# Mutational analysis of a minibinder against a transposase zinc-ribbon protein

The target was the transposase zinc-ribbon domain-containing protein from Halodesulfurarchaeum.

Target sequence: MVSMAHSESRCTPIPAENASCLDRIREARWPDGVRCPYCSSSFTIKKGTSRKETQRYQCQNCDRGFTDLTGTVFENHQLSVSEMCYIVTQTDSESITSIASDLDRSYKTVLNFVHDLRSAAGSDSPALSDLVG

Starting binder sequence: QSNFKKFAFVYLLIYYFAPRSGEEREEKKNLSKEEKREAFERIMKVYREIAAKYPGDDEAVERAFNAELREAVARIMEEVFERARRRRRQ

Backbone model:
């Protein structure tokens, strides 16, 4: 009997899992370890995960709670981190309707996030790709 | 590894939007639409320059982003905040 896993491609798409996206975000945000986004202290503890699988923290210096996403445009959306990353990477080449279809999400859900991206970037442009080039 | 450039744009958004202190969070609230646009365009220019240095070498681009983009964003944002503070005091 021969069983072969021959379809494994070296060209791997962007990770679809929240954990992979969050690991990369955390590394980018805090390369030298987690720091409180309010007081910059490194004295933090982990407090479990949120429903979106983001890590929660408590700062031991200022006692404020925060997450991997606190203060970012990714905060406070119904979309998962993986879905939001997908939207960001696809706005150059796909319409909001197409992205919503790809994610099996409503047009309004995707539009609301894209609107927040545009607002934070100071743009009223209909596509985020106009900002990226 | 082929998708790193797409994911690097997500990193840029994190660097641009993530406050490093409560003071920075307040300063971002006070930026005008035009000041936000200027900051974002300057940061995008740095991102493009870094990405262009290492075509096909995703690990090098990631290292450069972690070492260079973060510091450039901090410098750009402080300049933008200082100009915004001067605008509000005139």
């Amino acid at each position: 009997m021969v069983s072969m896993a021959h379809s494994e491609s070296r060209c791997t798409p962007i990770p679809a899992e929240n954990a992979s996206c969050l690991d990369r975000i955390r590394e980018a945000r805090w390369p030298d370890g987690v720091r409180c986004p309010y007081c910059s202290s490194s004295f933090t503890i982990k407090k479990g995960t949120s429903r979106k699988e983001t890590q929660r923290y408590q700062c031991q210096n200022c006692d404020r709670g925060f997450t991997d996403l606190t203060g970012t445009v990714f905060e406070n959306h119904q979309l998962s981190v993986s879905e939001m990353c997908y939207i960001v990477t696809q706005t150059d080449s796909e319409s909001i309707t197409s992205i919503a279809s790809d994610l099996d999400r409503s047009y309004k859900t995707v539009l609301n996030f894209v609107h927040d991206l545009r607002s934070a970037a100071g743009s009223d442009s209909p596509a985020l790709s106009d900002l990226v080039g | 590894q082929s998708n790193f450039k797409k994911f690097a744009f997500v990193y840029l958004l994190i660097y641009y939007f993530a406050p490093r202190s409560g003071e920075e969070r307040e300063e971002k609230k006070n930026l005008s639409k035009e000041e936000k646009r200027e900051a974002f365009e300057r940061i995008m220019k740095v991102y493009r320059e870094i990405a262009a240095k290492y075509p096909g070498d995703d690990e090098a681009v990631e290292r450069a982003f972690n070492a260079e983009l973060r510091e450039a964003v901090a410098r750009i944002m402080e300049e933008v905040f200082e100009r915004a503070r001067r605008r509000r005091r005139q």

All structures and effects below are computational predictions, and none has been confirmed by experiment.

## 1. R25P

R25P, applied to the starting binder, yielded a much looser predicted binder. Binder Arg25, in helix 2, had no consistent target contact, yet the mutant could not be placed reliably on the target. Proline lacks the amide hydrogen needed for helical hydrogen bonding, so it may have distorted the binder itself. The starting design remained the template.

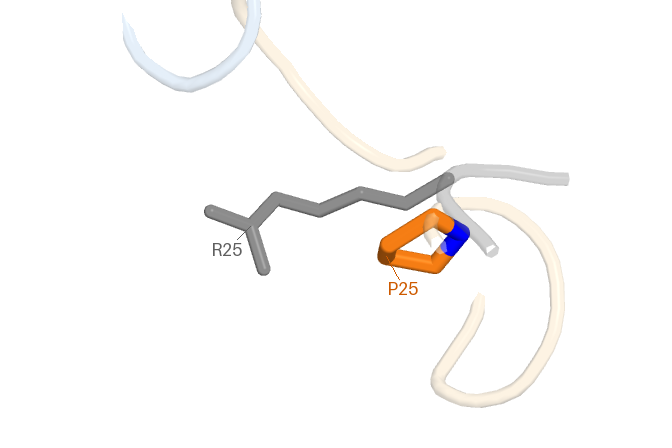
R25P overlaid on the template's pose, with the old side chain gray and the new one orange; target residues, blue in these close-ups, are too distant to appear here. Only one of the repeated predictions is pictured each time, with dashes for its possible hydrogen bonds; the text counts only contacts that most of the models share.

## 2. F9Y

F9Y likely made a poorer binder than the template. Binder Phe9, in helix 1, had rested against target Val88, Leu128 and Val132, whereas the mutant had no well-defined binding mode. Tyrosine adds only a hydroxyl, which may have been costly to bury among these nonpolar side chains.

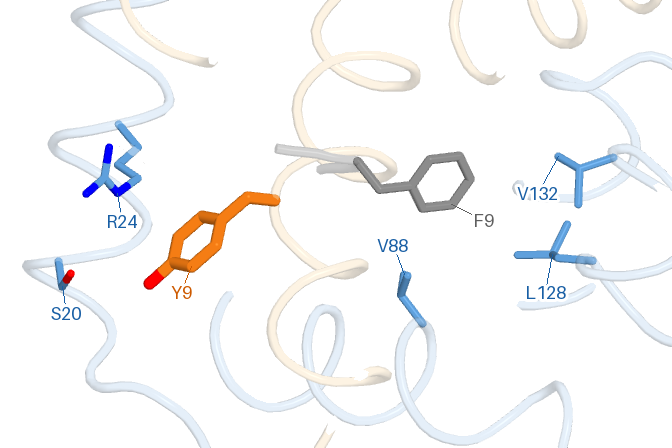
F9Y with target Val88, Leu128 and Val132.

## 3. F9K

For F9K, the predicted call was better. Binder Lys9 still touched target Val88, traded Leu128 and Val132 for Leu131, and formed a salt bridge with target Asp92. Lysine plausibly suited the edge of this hydrophobic patch because its methylene groups could pack while its amine reached the acid.

Elsewhere, binder Ile14 gained contact with target Ala28, binder Val10 left target Phe74, and binder Arg48 lost a hydrogen bond to the backbone of target Val132. This mutant became the template.

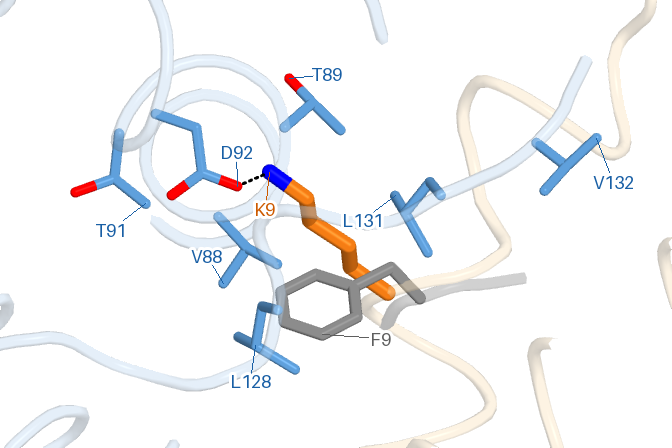
F9K with target Val88, Asp92, Leu128 and Leu131.

## 4. K9E/I14T/R25K/F40L

K9E/I14T/R25K/F40L yielded far looser predicted binding, and no dependable complex emerged. In the template, binder Lys9 and Arg25 paired with target Asp92 and Glu75, respectively. Binder Ile14 lay against target Ile25, Ala28, Arg29 and Phe74, and binder Phe40 against target Ala121, Ala127 and Leu128. Repulsion between the new glutamate and target Asp92 could have contributed, as could reduced nonpolar bulk, but the effects could not be separated.

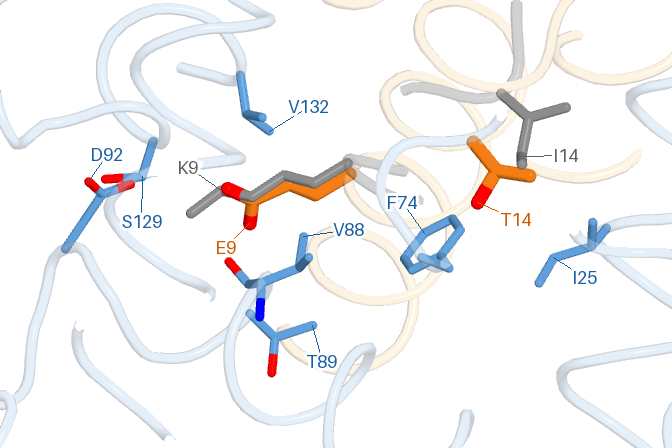
K9E and I14T with target Ile25, Phe74, Val88 and Asp92.

## 5. K9F/I14V/K36R/I50L

With K9F/I14V/K36R/I50L, the binder was likely poorer than the template. The restored Phe9 touched target Val88 and Leu128 but could not pair with Asp92, and the shorter Val14 no longer reached target Phe74. In binder helix 3, Arg36 only grazed the target and Leu50 made no lasting contact.

The salt bridge from binder Arg25 to target Glu75 also disappeared, although binder Glu62 gained one with target Arg24. The losses may have outweighed the gains, but no single mutation could be blamed.

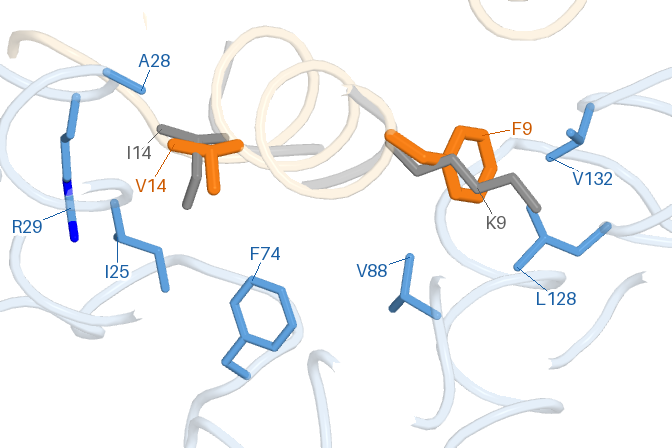
I14V and K9F with target Ile25, Phe74, Val88 and Leu128.

## 6. A18G/K28F/K33S

The prediction for A18G/K28F/K33S was worse. Binder Ala18, in the loop after helix 1, had packed against target Arg29, and binder Lys33 against target Gly122. Their smaller replacements made only glancing contacts, as did the new Phe28 near target Ala120. Binder Arg20 and Gly22 also lost backbone hydrogen bonds to target Ser40 and Tyr38, possibly because glycine loosened the loop.

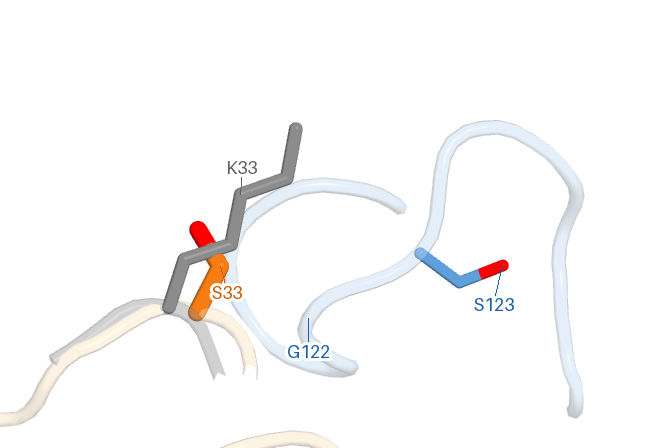
K33S with target Gly122 and Ser123.

## 7. Y15L/E24R/N66L

Y15L/E24R/N66L yielded a tighter predicted binder. In binder helix 4, Asn66 had made no stable contact, whereas Leu66 settled against Glu27 and Ala28 on a target helix. Binder Leu15 kept only a trace of the tyrosine's contact with target Ala28, and binder position 24 remained unengaged.

Binder Phe7, Val10 and Arg25 gained packing with target Ala16, Phe74 and Tyr38, respectively, while hydrogen bonds to target Arg24 and Pro37 were lost. Added nonpolar contact may explain the net gain. All three mutations were carried forward.

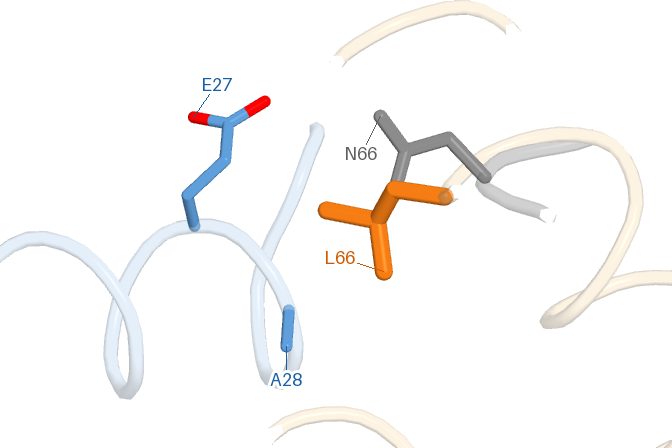
N66L with target Glu27 and Ala28.

## 8. K33S

K33S alone likely made a much poorer binder. In the current template, binder Lys33 in helix 3 lay along target Gly122 and formed a salt bridge with Asp124 in the same loop. With serine, the binder's placement became uncertain, presumably because a short, neutral side chain could supply neither interaction.

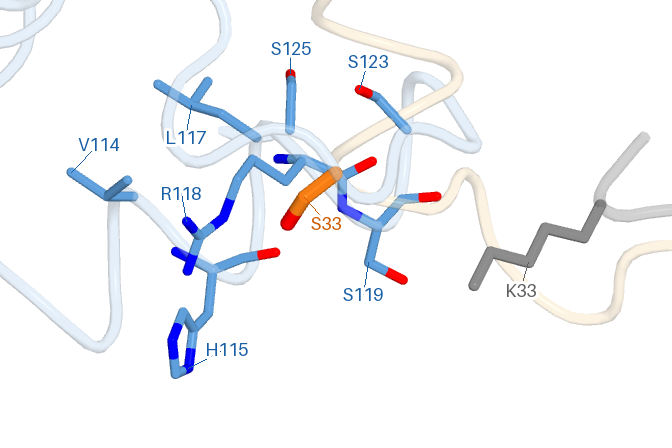
K33S overlaid on the template's pose, with target Arg118, Ser119, Ser123 and Ser125.

## 9. L66A

For L66A, the computed call was far worse. Alanine fell short of target Glu27 and Ala28, which binder Leu66 had covered, and binder Arg70 lost its hydrogen bond to the Glu27 backbone. Binder Tyr11 regained a hydrogen bond to target Arg24, evidently without compensating. This single mutation supported the inference that leucine's bulk had contributed to the gain in mutant 7.

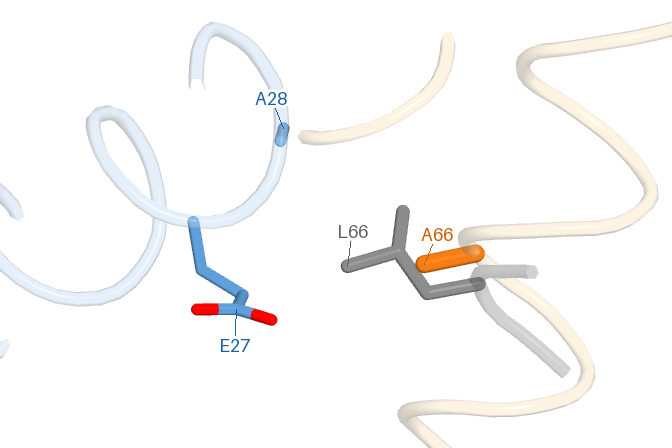
L66A with target Glu27 and Ala28.

## 10. F7W/L12Y/M44Y

F7W/L12Y/M44Y yielded much looser modelled binding, and the binder shifted on the target. Binder Trp7 kept target Arg24 but exchanged Ala16 and Cys21 for Pro15 and Cys85. Binder Tyr44 kept target Leu131 but exchanged Val132 for Asp130, and binder Tyr12 merely brushed Leu131.

Binder Ala18, Arg25 and Lys33 lost their packing against target Arg29, Tyr38 and Gly122. Together, the larger aromatic side chains may have pushed the binder away from these contacts.

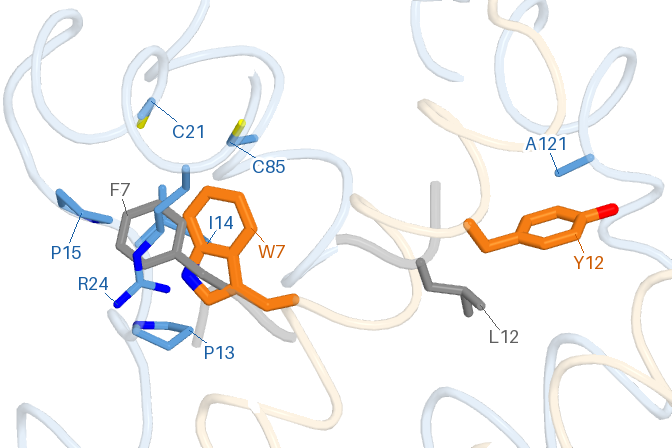
F7W and L12Y with target Pro15, Cys21, Arg24 and Cys85.

## 11. R37S

With R37S, the binder was predicted to be far poorer than the template. Binder Arg37, one helical turn from Lys33, had also rested on target Gly122, and the mutant found no convincing binding position. Glycine leaves the backbone exposed, and a long side chain may be needed to reach it, although this contact alone hardly explained so large a loss.

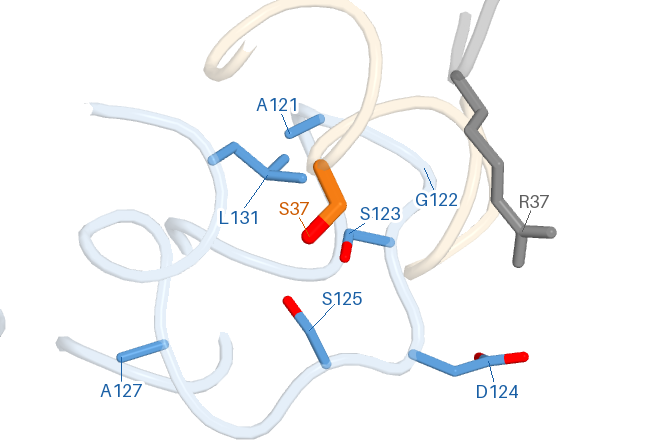
R37S overlaid on the template's pose, with target Ala121, Gly122 and Asp124.

## 12. F17T/S21Q/K28F/K45R

The prediction for F17T/S21Q/K28F/K45R was better. Binder Phe17 had touched target Val73 and Ala120, whereas Thr17 packed against target Thr72 and hydrogen-bonded to the Val73 backbone. Binder Phe28, replacing an unengaged lysine, now covered target Ala120 together with binder Tyr16. Binder Gln21 remained marginal, and binder Arg45 had no regular target partner.

The mutations at 17 and 28 may have been complementary, with threonine satisfying a loop backbone while another ring took over the nonpolar contact. Neither was tested alone, and all four mutations entered the template.

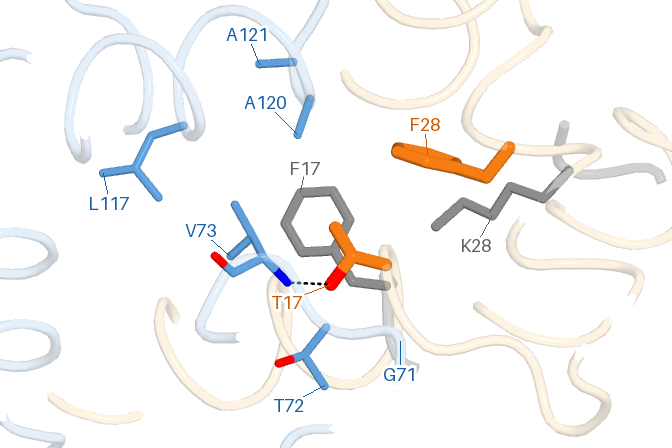
F17T and K28F with target Thr72, Val73 and Ala120.

## 13. R25K

R25K yielded a looser predicted binder. Binder Arg25 had formed a salt bridge with target Glu75, while lysine held no persistent contact. Because the charge was unchanged, the pairing probably depended on arginine's longer reach or its broad guanidinium group.

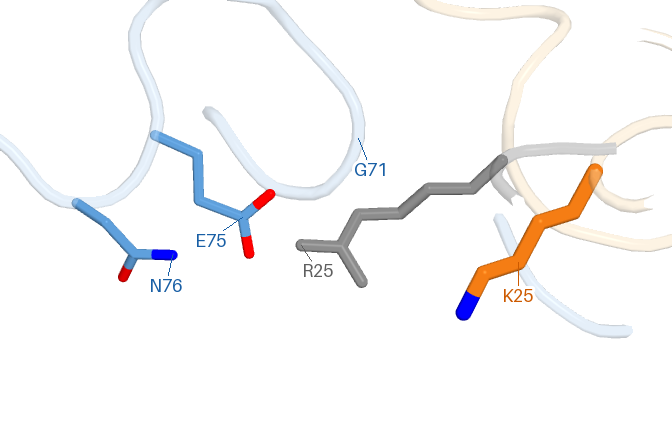
R25K with target Gly71, Glu75 and Asn76.

## 14. K36R

K36R likely made a better binder than the template. Binder Lys36 had only skimmed target residues Ser119 to Gly122. Arginine hydrogen-bonded to both the side chain and backbone of target Ser119 and packed against Ala120, suggesting that its additional donors suited this helix end.

The same mutation had made no such bonds in mutant 5, so its benefit may depend on the surrounding residues. Here it was carried forward.

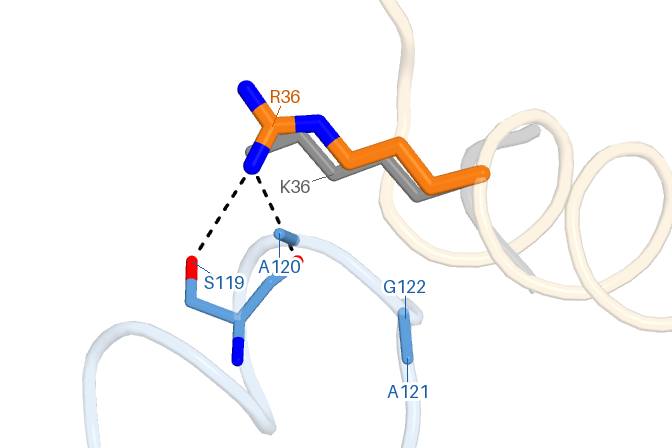
K36R with target Ser119, Ala120, Ala121 and Gly122.

## 15. A18D

For A18D, the predicted call was far worse. Binder Ala18 had sat in light contact with target Arg29, Gly71 and Thr72, and the mutant gave no reliable bound structure. Despite the nearby arginine, the site may have been too confined or too shielded from water for a carboxylate.

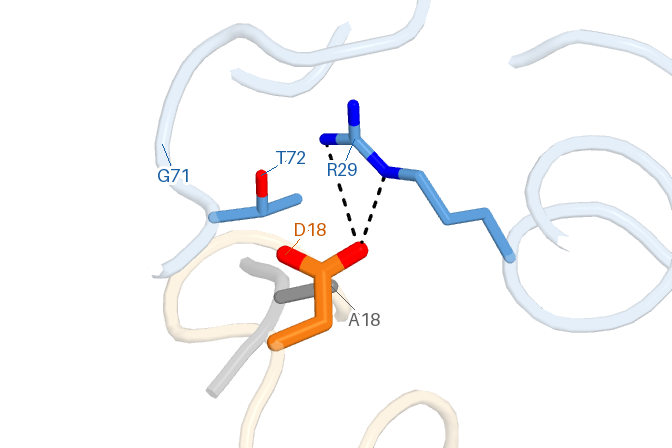
A18D with target Arg29, Gly71 and Thr72.

## 16. Q1F/R20L/R70G

Q1F/R20L/R70G yielded a much looser binder in the prediction. Binder Arg70 had hydrogen-bonded to the backbones of target Glu27 and Ala28 and lain against Pro31, and glycine retained none of this. Binder Leu20 lost the backbone hydrogen bond that Arg20 had made to target Ser40, while binder position 1 stayed unengaged. Removing the helix 4 anchor was a plausible cause, though it was not isolated.

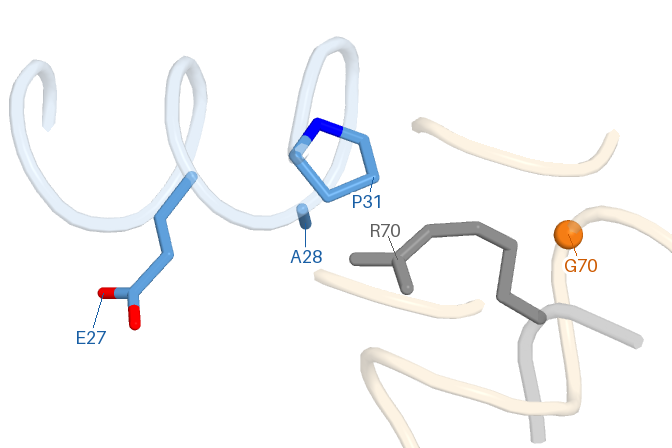
R70G with target Glu27, Ala28 and Pro31.

## 17. A18G

With A18G, the binder was likely far poorer than the template. Binder Gly18 stayed near target Gly71 and Thr72 but lost alanine's light contact with Arg29. Farther away, binder Phe7 left target Cys85, and binder Arg25 lost its salt bridge to target Glu75. Taken with mutants 6 and 15, this suggested that alanine was small enough to fit while restraining the loop more than glycine could.

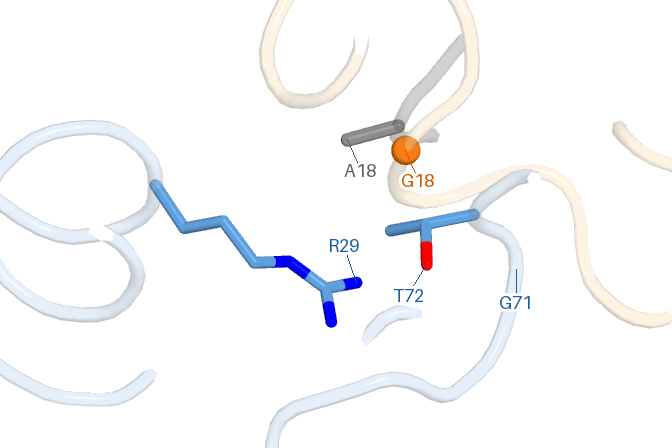
A18G with target Arg29, Gly71 and Thr72.

## 18. Q1I/F28L/R37Q/R48Q

The computed call for Q1I/F28L/R37Q/R48Q was far worse, and the mutant's position on the target was unresolved. Binder Gln1 had been unengaged, but binder Phe28 had covered target Ala120, binder Arg37 had touched target Gly122, and binder Arg48 had formed a salt bridge with target Asp130. Disturbing these contacts together probably caused the decline, in unknown proportions.

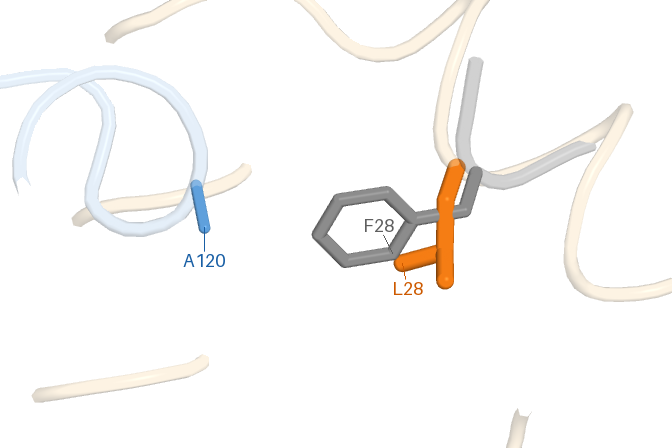
F28L overlaid on the template's pose, with target Ala120.

## Final design and target preferences

The best design was mutant 14, which carried F9K/Y15L/F17T/S21Q/E24R/K28F/K36R/K45R/N66L. Its complex was modelled with confidence, and it was predicted to bind far better than the starting design.

Final binder sequence: QSNFKKFAKVYLLILYTAPRQGERREEFKNLSKEERREAFERIMRVYREIAAKYPGDDEAVERAFLAELREAVARIMEEVFERARRRRRQ

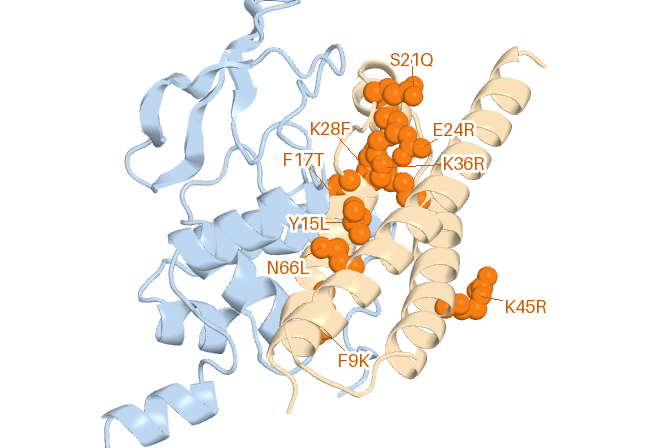
The final complex, with the target pale blue, the binder pale orange and the side chains that differ from the start as orange spheres.

The predictions favored a largely nonpolar face on binder helix 1, where Phe7, Val10, Tyr11, Leu13 and Ile14 covered a surface including target Ile25, Ala28, Phe74, Cys85 and Val88. Binder Phe40 and Met44 extended this packing to target Leu128 and Leu131, although none of these binder positions was tested singly. Leucine was strongly preferred to alanine at binder position 66, beside the backbone-binding Arg70. Binder Thr17 and Phe28, facing target Val73 and Ala120, were favored as part of a group.

Around this core, the predictions favored long, basic side chains. Binder Lys9, Arg25, Lys33 and Arg48 paired with target Asp92, Glu75, Asp124 and Asp130, respectively, while binder Arg36 and Arg37 reached target Ser119 and Gly122. Charge alone appeared insufficient, since arginine outperformed lysine at positions 25 and 36.

In the binder, the predictions argued against proline at 25, tyrosine at 9, serine at 33 or 37, glycine or aspartate in place of Ala18, and simultaneous aromatic enlargement at 7, 12 and 44.